A binder for this site on NADH-quinone oxidoreductase subunit NuoE, from an Eisenbacteria bacterium, faced a mixed surface. Aromatic and aliphatic side chains lay among serines, threonines and glutamates, so covering the nonpolar parts also meant accommodating polar groups that would otherwise bond to water. The starting design was an 87-residue minibinder that met the site with two helices.

Target sequence: MLSPQARQKIEALKTVYETNQSALIPALHVAQGEQGWLSEETQAEVATLLELTPQAVREVVSFYTMFHEKPVGKFLLQVCRNLSCSLRGGHRLQRQIEDRLGIHDGETTQDGRFTLESVECLGSCGTAPVLMVNDRYHENVTPQEMDRLLTELK

Starting binder sequence: GYALRKIISIANKAERVFDFLLGGARSPEEANYVFEMVMKTYRLRTARYEFYFRRNGMDRELEKAEREAQRLFERLERKKRRRIRRL

Co-folded model of the target and the binder:
């Protein structure tokens, strides 16, 4: 269930965008930023706030890869699998994470802290290898920086 | 097969999402942005199936996938141009 603050932010988007359809993706980012993922209940709340159908919202959520329809761990580690990123060390980054955390692509650690997900695009292939931790980009990630991040994220 | 069915399913969803977002566009710039983002996402979601076809020498399936992408591009571009004219 969205907080009053998140609901206020989404209502404000209706005055920034000329149509509620145009506000949908920004509103979904607000909702996912608060809840970690977009449950059917959360999608219905966004639909109500924007006066859109739940079906239209679900179509957008399920089409764009950055939106999560299932719970994710406390830290979602997203690694780009695009061919260009792979040539610049993206596969090495993914293998390092899998080895250090004892999980595979799409899995969550037993303690619930980390989910690893390979994605087709993070929008920053020019600075590969790129790692996104929740909503924060980490660019040109060296093996040493990856190890440090995994140690520091609690 | 399975991979081509997934590509067609993704294309159908891409068009439904495009129609919805395009309906909310109020400028040519916004309409172009919606078109570019939907087509970009379509290409990203279907790339693994095209890679699979290339790796396995499935030239007929790859050709069908390329035609589907081109047909989707042309349909969405025409819808975009019609929307822009009404603005």
């Amino acid at each position: 269930m969205l907080s009053p603050q998140a609901r206020q932010k989404i209502e404000a988007l209706k005055t920034v965008y000329e149509t509620n359809q145009s506000a949908l993706i920004p509103a979904l980012h607000v909702a996912q930023g608060e809840q970690g993922w977009l449950s059917e209940e959360t999608q219905a709340e966004v639909a109500t706030l924007l006066e859109l159908t739940p079906q239209a919202v679900r179509e957008v959520v399920s089409f764009y890869t950055m939106f999560h329809e299932k719970p994710v761990g406390k830290f979602l580690l997203q690694v780009c699998r695009n061919l260009s990123c792979s040539l610049r060390g993206g596969h090495r980054l993914q293998r390092q994470i899998e080895d250090r955390l004892g999980i595979h692509d799409g899995e969550t650690t037993q303690d619930g802290r980390f989910t690893l997900e390979s994605v087709e695009c993070l929008g920053s292939c020019g600075t590969a290898p790129v790692l996104m931790v929740n909503d924060r980009y980490h660019e040109n990630v060296t093996p040493q920086e990856m190890d440090r991040l995994l140690t520091e994220l609690k | 097969g399975y991979a081509l069915r997934k590509i067609i399913s993704i294309a159908n969803k891409a068009e439904r999402v495009f129609d919805f977002l395009l309906g909310g566009a109020r400028s040519p710039e916004e309409a172009n942005y919606v078109f570019e983002m939907v087509m970009k996402t379509y290409r990203l979601r279907t790339a693994r199936y095209e890679f699979y076809f290339r790796r396995n020498g499935m030239d007929r399936e790859l050709e069908k996938a390329e035609r589907e992408a081109q047909r989707l591009f042309e349909r969405l571009e025409r819808k975009k141009r019609r929307r822009i004219r009404r603005l």

All structures and binding effects described here were computed, and it would take experiments to confirm them. Each candidate carried one change to the binder, made on the best design so far.

## Candidate 1: F20->H

Under F20->H, predicted binding to the target was far worse. In binder helix 1, F20 had rested against target Q21, L24, L52, A56 and V60, whereas the histidine variant could not be placed reliably. A smaller, more polar ring was probably a poor match for this largely aliphatic patch. F20 was kept.

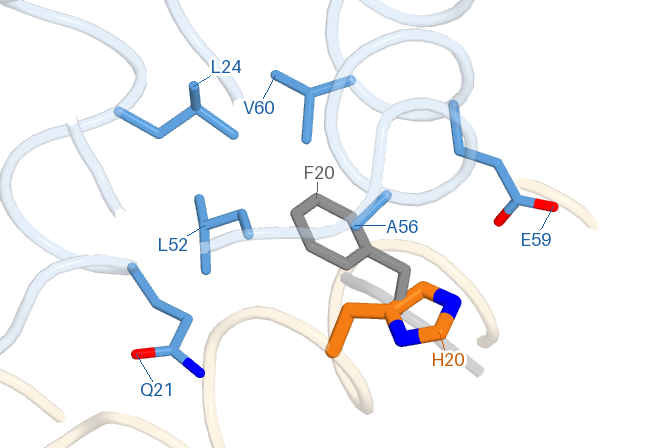
F20->H beside target Q21, L24, L52, A56, E59 and V60, with the old side chain in gray, the new one in orange and target residues in blue. Throughout, dashed lines are the polar contacts of just the one model drawn; the text follows the consensus of the predictions, so the two can differ.

## Candidate 2: G24->S

Against the best design so far, the G24->S variant lost heavily on predicted affinity. G24, in binder helix 1, had hydrogen-bonded through its backbone to target T19 and S22. With serine, no dependable pose emerged. Glycine allows close approaches and backbone angles that other residues resist, and either may have mattered here, so it stayed.

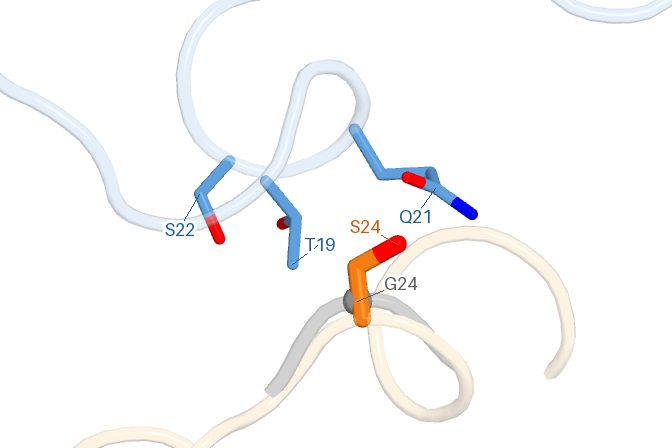
G24->S near target T19, Q21 and S22, with the variant laid onto the earlier design's pose.

## Candidate 3: A14->Q

A14->Q seemed to hurt modelled binding badly. The methyl group of A14, in binder helix 1, had sat against target F63, and the glutamine variant found no convincing way to dock. A long, polar side chain probably could not fit so near the ring. The change was dropped.

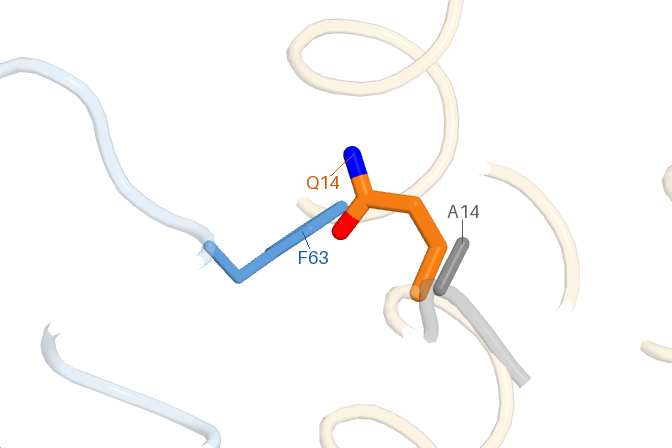
A14->Q beside target F63, with the variant superimposed on the earlier design's pose.

## Candidate 4: Y52->F

Put simply, Y52->F was predicted to make the binder stick more tightly. The change removed a hydroxyl from binder helix 2, but neither ring held a steady contact with the target in this comparison. Elsewhere, binder R45 lost its hydrogen bond to the backbone of target F63. The contacts did not explain the gain. This candidate became the best design so far.

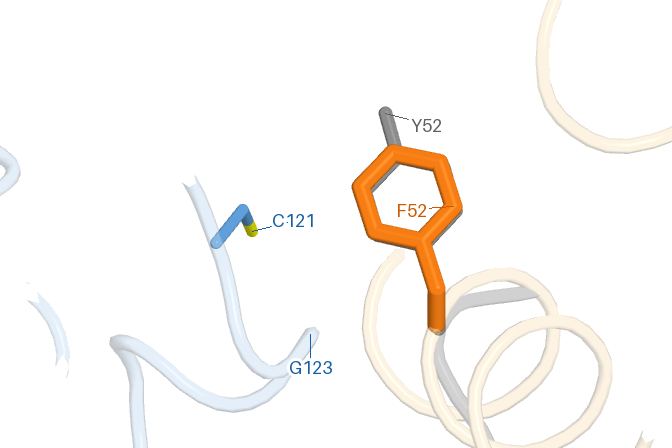
Y52->F near target C121 and G123, with the old binder laid onto the new pose.

## Candidate 5: M37->S

According to the prediction, M37->S likely enhanced binding. M37, in binder helix 2, had leaned on target Y64. Serine stayed in contact with that tyrosine and added a hydrogen bond to it. Tyrosine offers a polar hydroxyl as well as a ring, and a short polar partner plausibly made better use of it. The change was carried forward alongside Y52->F.

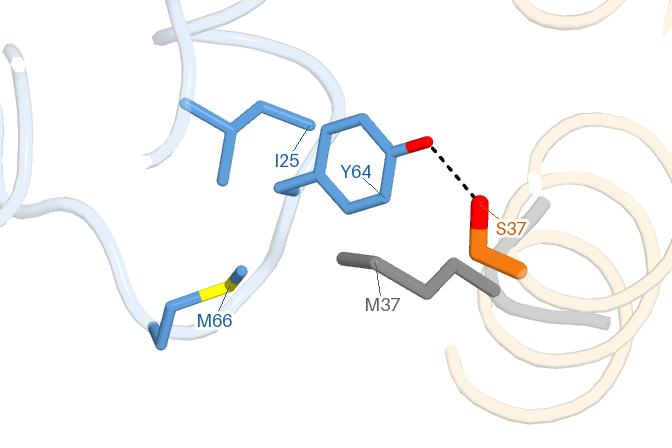
M37->S with target I25, Y64 and M66.

## Candidate 6: R48->K

The binder bearing R48->K was expected to engage the target about as tightly as the best design so far. R48, in binder helix 2, had only grazed target Q78, V119, M132 and Y137. Lysine kept the positive charge but made no lasting contact, suggesting that those glancing touches were worth little. R48 stayed.

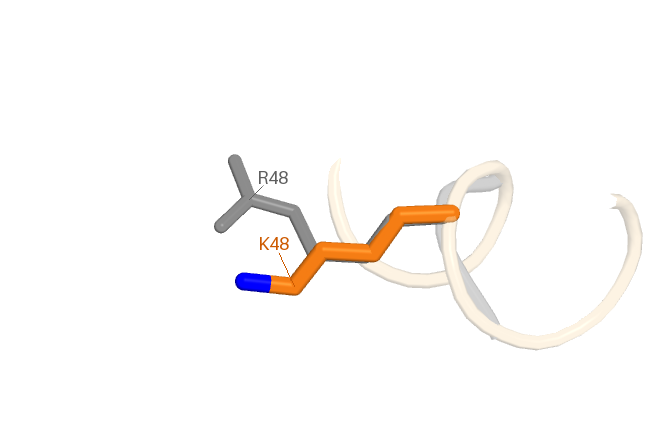
R48->K with the old binder laid onto the new pose and no target residue near enough to draw.

## Candidate 7: R55->K

Under R55->K, computed binding was essentially unaffected. R55, in binder helix 2, had lain against target T127 and formed a salt bridge with target E139. Lysine held neither contact, while binder F51 settled against target L83. That contact may have compensated, or the salt bridge may have contributed little, as is common where water competes for the charges. The change was not adopted.

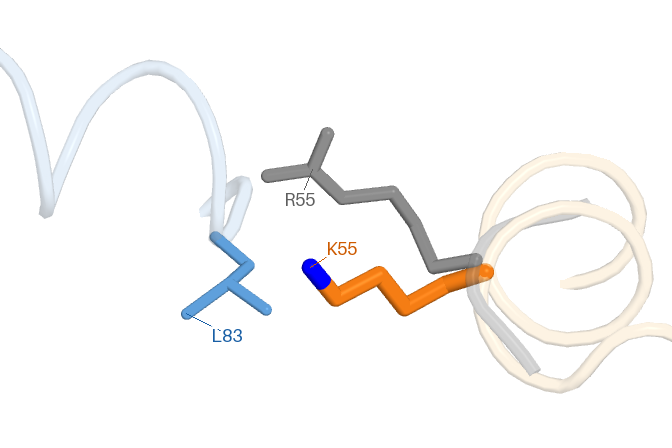
R55->K and target L83, with the old binder superimposed on the new pose.

## Candidate 8: V17->L

The V17->L variant fell far behind the best design so far on predicted affinity. At this helix 1 position, leucine touched the same target residues as valine had: E59, V60 and F63. However, binder F20 lost its contact with target V60. The longer side chain probably disturbed the fit of its neighbor, even though it was similarly hydrophobic. V17 was retained.

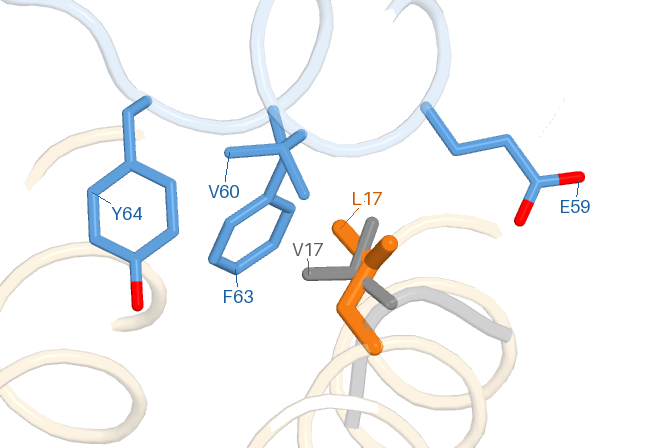
V17->L among target E59, V60, F63 and Y64.

## Candidate 9: F51->Y

F51->Y seemed not to matter for modelled binding. F51, in binder helix 2, had just brushed target E139, and tyrosine rested on target L83 instead. The added hydroxyl showed no hydrogen bond to the target, and the new packing brought no evident benefit, so F51 remained.

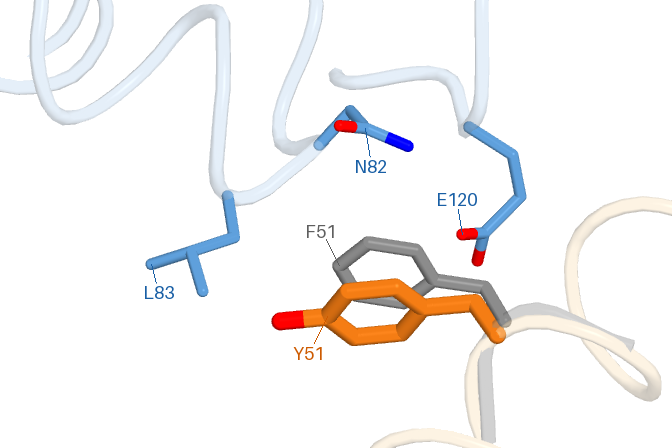
F51->Y near target N82, L83 and E120, with the old binder laid onto the new pose.

## Candidate 10: G24->L

In short, G24->L was predicted to make the binder stick much less tightly. Leucine lay against target Q21, but the backbone hydrogen bonds from this helix 1 position to target T19 and S22 disappeared. Binder F20 also came away from target Q21 and L24. New packing by binder K13, L21 and F51, on target S62, V60 and S124 respectively, did not make up the loss. Together with the serine result, this suggested that the position tolerated side chains poorly, whether polar or nonpolar. G24 was kept.

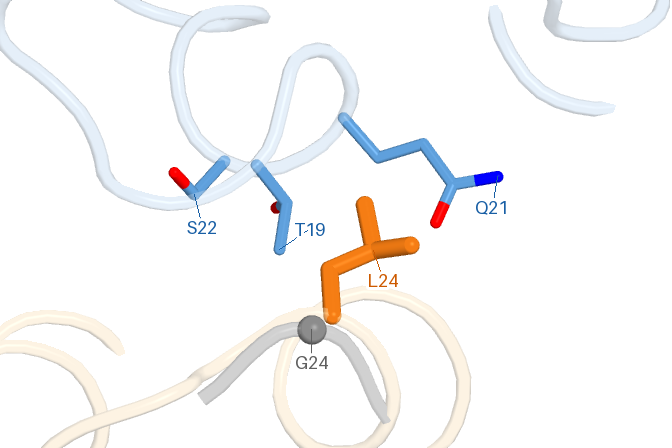
G24->L beside target T19, Q21 and S22.

## Candidate 11: F52->N

Going by the prediction, F52->N likely had no real effect on binding. In the best design so far, F52 of binder helix 2 had come to rest on target G123. Asparagine hydrogen-bonded to target N82 instead. Since a small polar residue served about as well, the earlier gain over tyrosine was hard to attribute simply to hydrophobicity. F52 stayed.

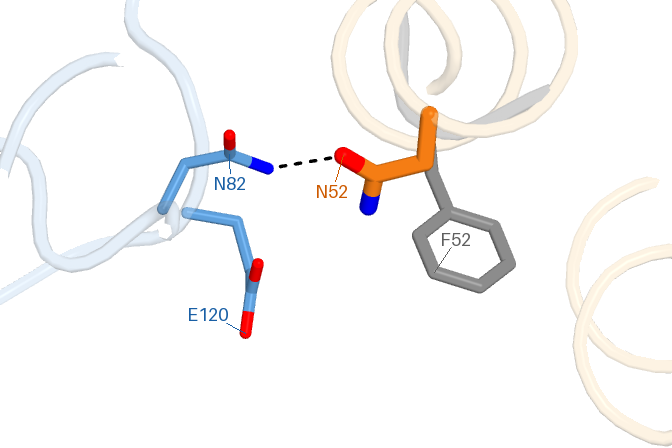
F52->N near target N82 and E120, with the old binder superimposed on the new pose.

## Candidate 12: E30->N

The binder bearing E30->N was computed to hold the target about as tightly as the best design so far. E30, in binder helix 2, had hydrogen-bonded to target S22 at the start but by now only skimmed it. Asparagine packed against target E18 and hydrogen-bonded to it, and binder S27 and the backbone of binder R26 bonded to that glutamate too. Binder K13 gained a salt bridge with target E59, while binder G24 lost its backbone bond to target S22. Polar contacts replace bonds to water, which may be why the rearrangement came out even. It was not carried forward.

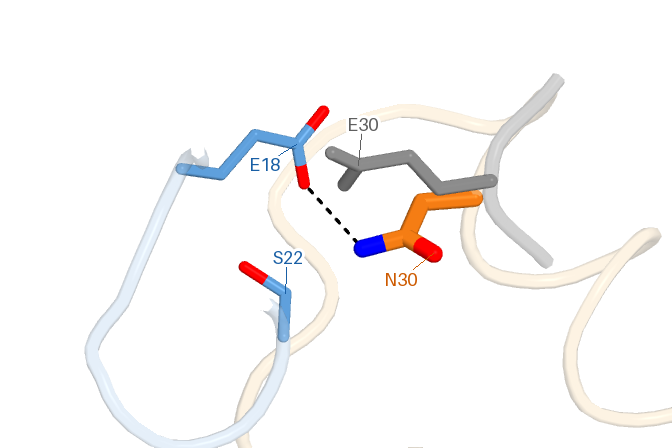
E30->N with target E18 and S22.

## Candidate 13: F51->L

Under F51->L, predicted binding was about the same. The pose shifted, and this helix 2 position traded a faint contact with target E139 for a faint one with target L83. As with tyrosine, the result pointed to a peripheral position with little preference among the residues tried. F51 was kept.

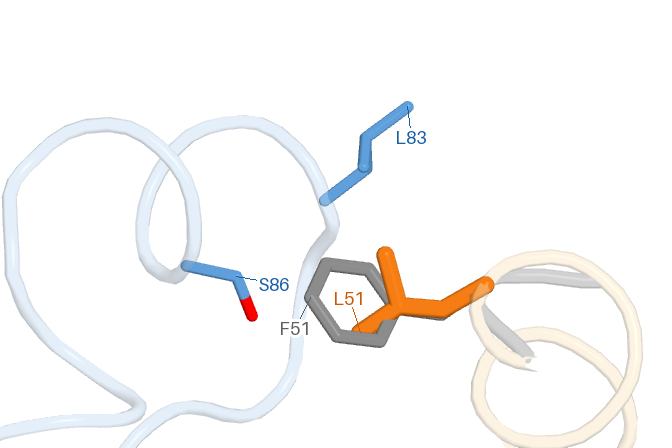
F51->L near target L83 and S86, with the old binder laid onto the new pose.

## Candidate 14: K13->G

Against the best design so far, the K13->G variant roughly tied on predicted affinity. K13, in binder helix 1, had hydrogen-bonded to target S62 and lain along target F63, which glycine scarcely reached. The binder moved, its R45 losing a hydrogen bond to the backbone of target S62 and its F51 gaining contact with target L83. The lysine thus appeared dispensable, though the new pose may have masked its loss. The change was set aside.

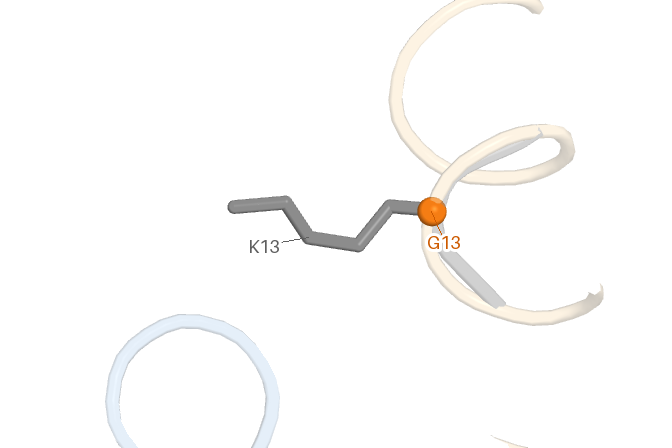
K13->G with the old binder superimposed on the new pose and no target residue within drawing range.

## Candidate 15: R55->D

R55->D appeared to make little difference to computed binding. It reversed the charge at this helix 2 position and removed both the packing on target T127 and the salt bridge with target E139. No steady contact replaced them, which strengthened the inference from lysine that these interactions added little. R55 remained.

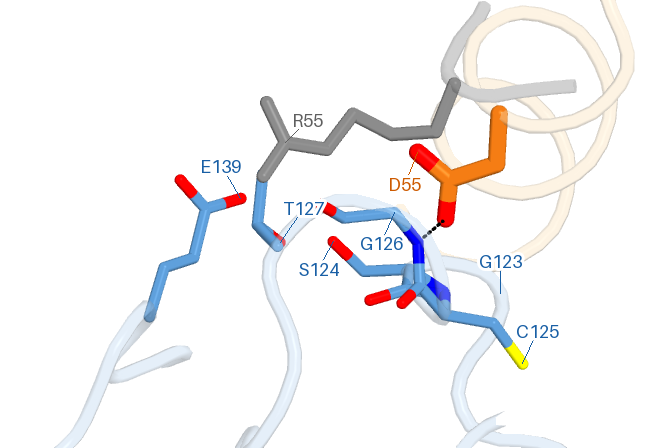
R55->D with target G123, S124, C125, G126, T127 and E139.

## Candidate 16: A14->I

Put simply, A14->I was expected to make the binder stick far less tightly. Where alanine in binder helix 1 had fitted against target F63, isoleucine left the complex without a trustworthy pose. Polar glutamine and nonpolar isoleucine had now fared alike, making bulk the likelier cause. A14 was retained.

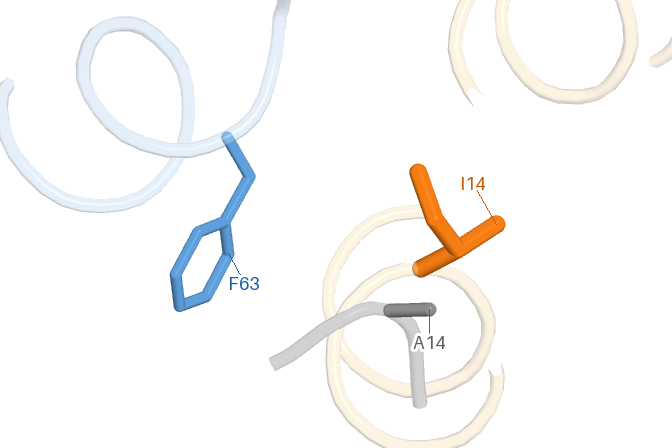
A14->I beside target F63.

## Candidate 17: V38->M

By the prediction, V38->M likely diminished binding a great deal. V38, in binder helix 2, had sat against target F63, and methionine reached target Y64 as well. Binder I10, L21 and Y33 also gained contacts, with target F63, V60 and I25 respectively. These additions did not explain the loss, although a long, flexible side chain may have fitted the ring less well than compact valine. The change was dropped.

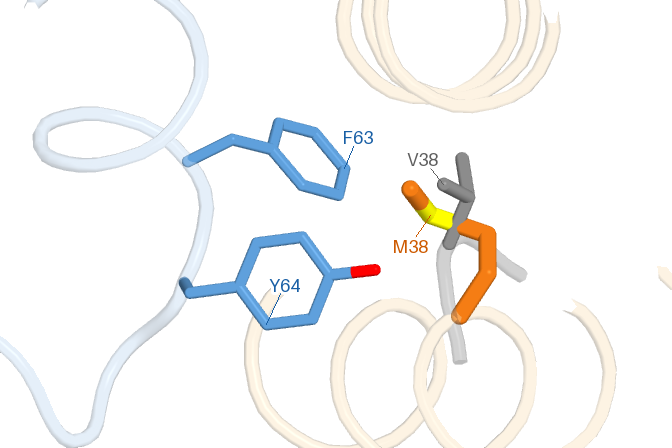
V38->M beside target F63 and Y64.

## The resulting design

The best design overall was candidate 5, which combined Y52->F with M37->S. It was predicted to bind better than the starting design, and its interface was modelled with confidence.

Final binder sequence: GYALRKIISIANKAERVFDFLLGGARSPEEANYVFESVMKTYRLRTARYEFFFRRNGMDRELEKAEREAQRLFERLERKKRRRIRRL

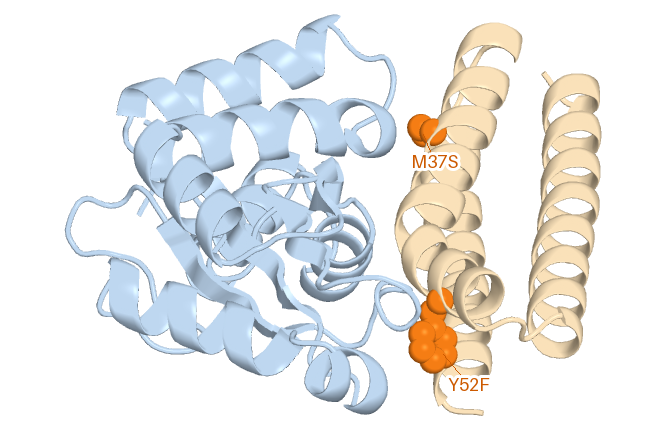
The whole final complex, with the target in pale blue, the binder in pale orange and the side chains changed by M37->S and Y52->F as orange spheres.

## What the target wanted from a binder

The predictions favored a close fit around target V60, F63 and Y64 and the neighboring aliphatic patch. On the binder, that meant a very small side chain at 14, compact valines at 17 and 38, and a nonpolar ring at 20. They also favored glycine at binder position 24, bonding through its backbone to target T19 and S22, and serine at binder position 37 as a hydrogen-bond partner for target Y64.

At binder position 52, phenylalanine was preferred to tyrosine, and asparagine did about as well as phenylalanine. Binder positions 13, 30, 48, 51 and 55 accepted the changes tried without predicted gain. Binder R16, L21, R26, T41 and R45 also contacted the target but were never varied. The changes to avoid, by these predictions, were larger side chains at binder positions 14, 17 and 38, a polar ring at 20 and a side chain at 24, even when they brought new contacts.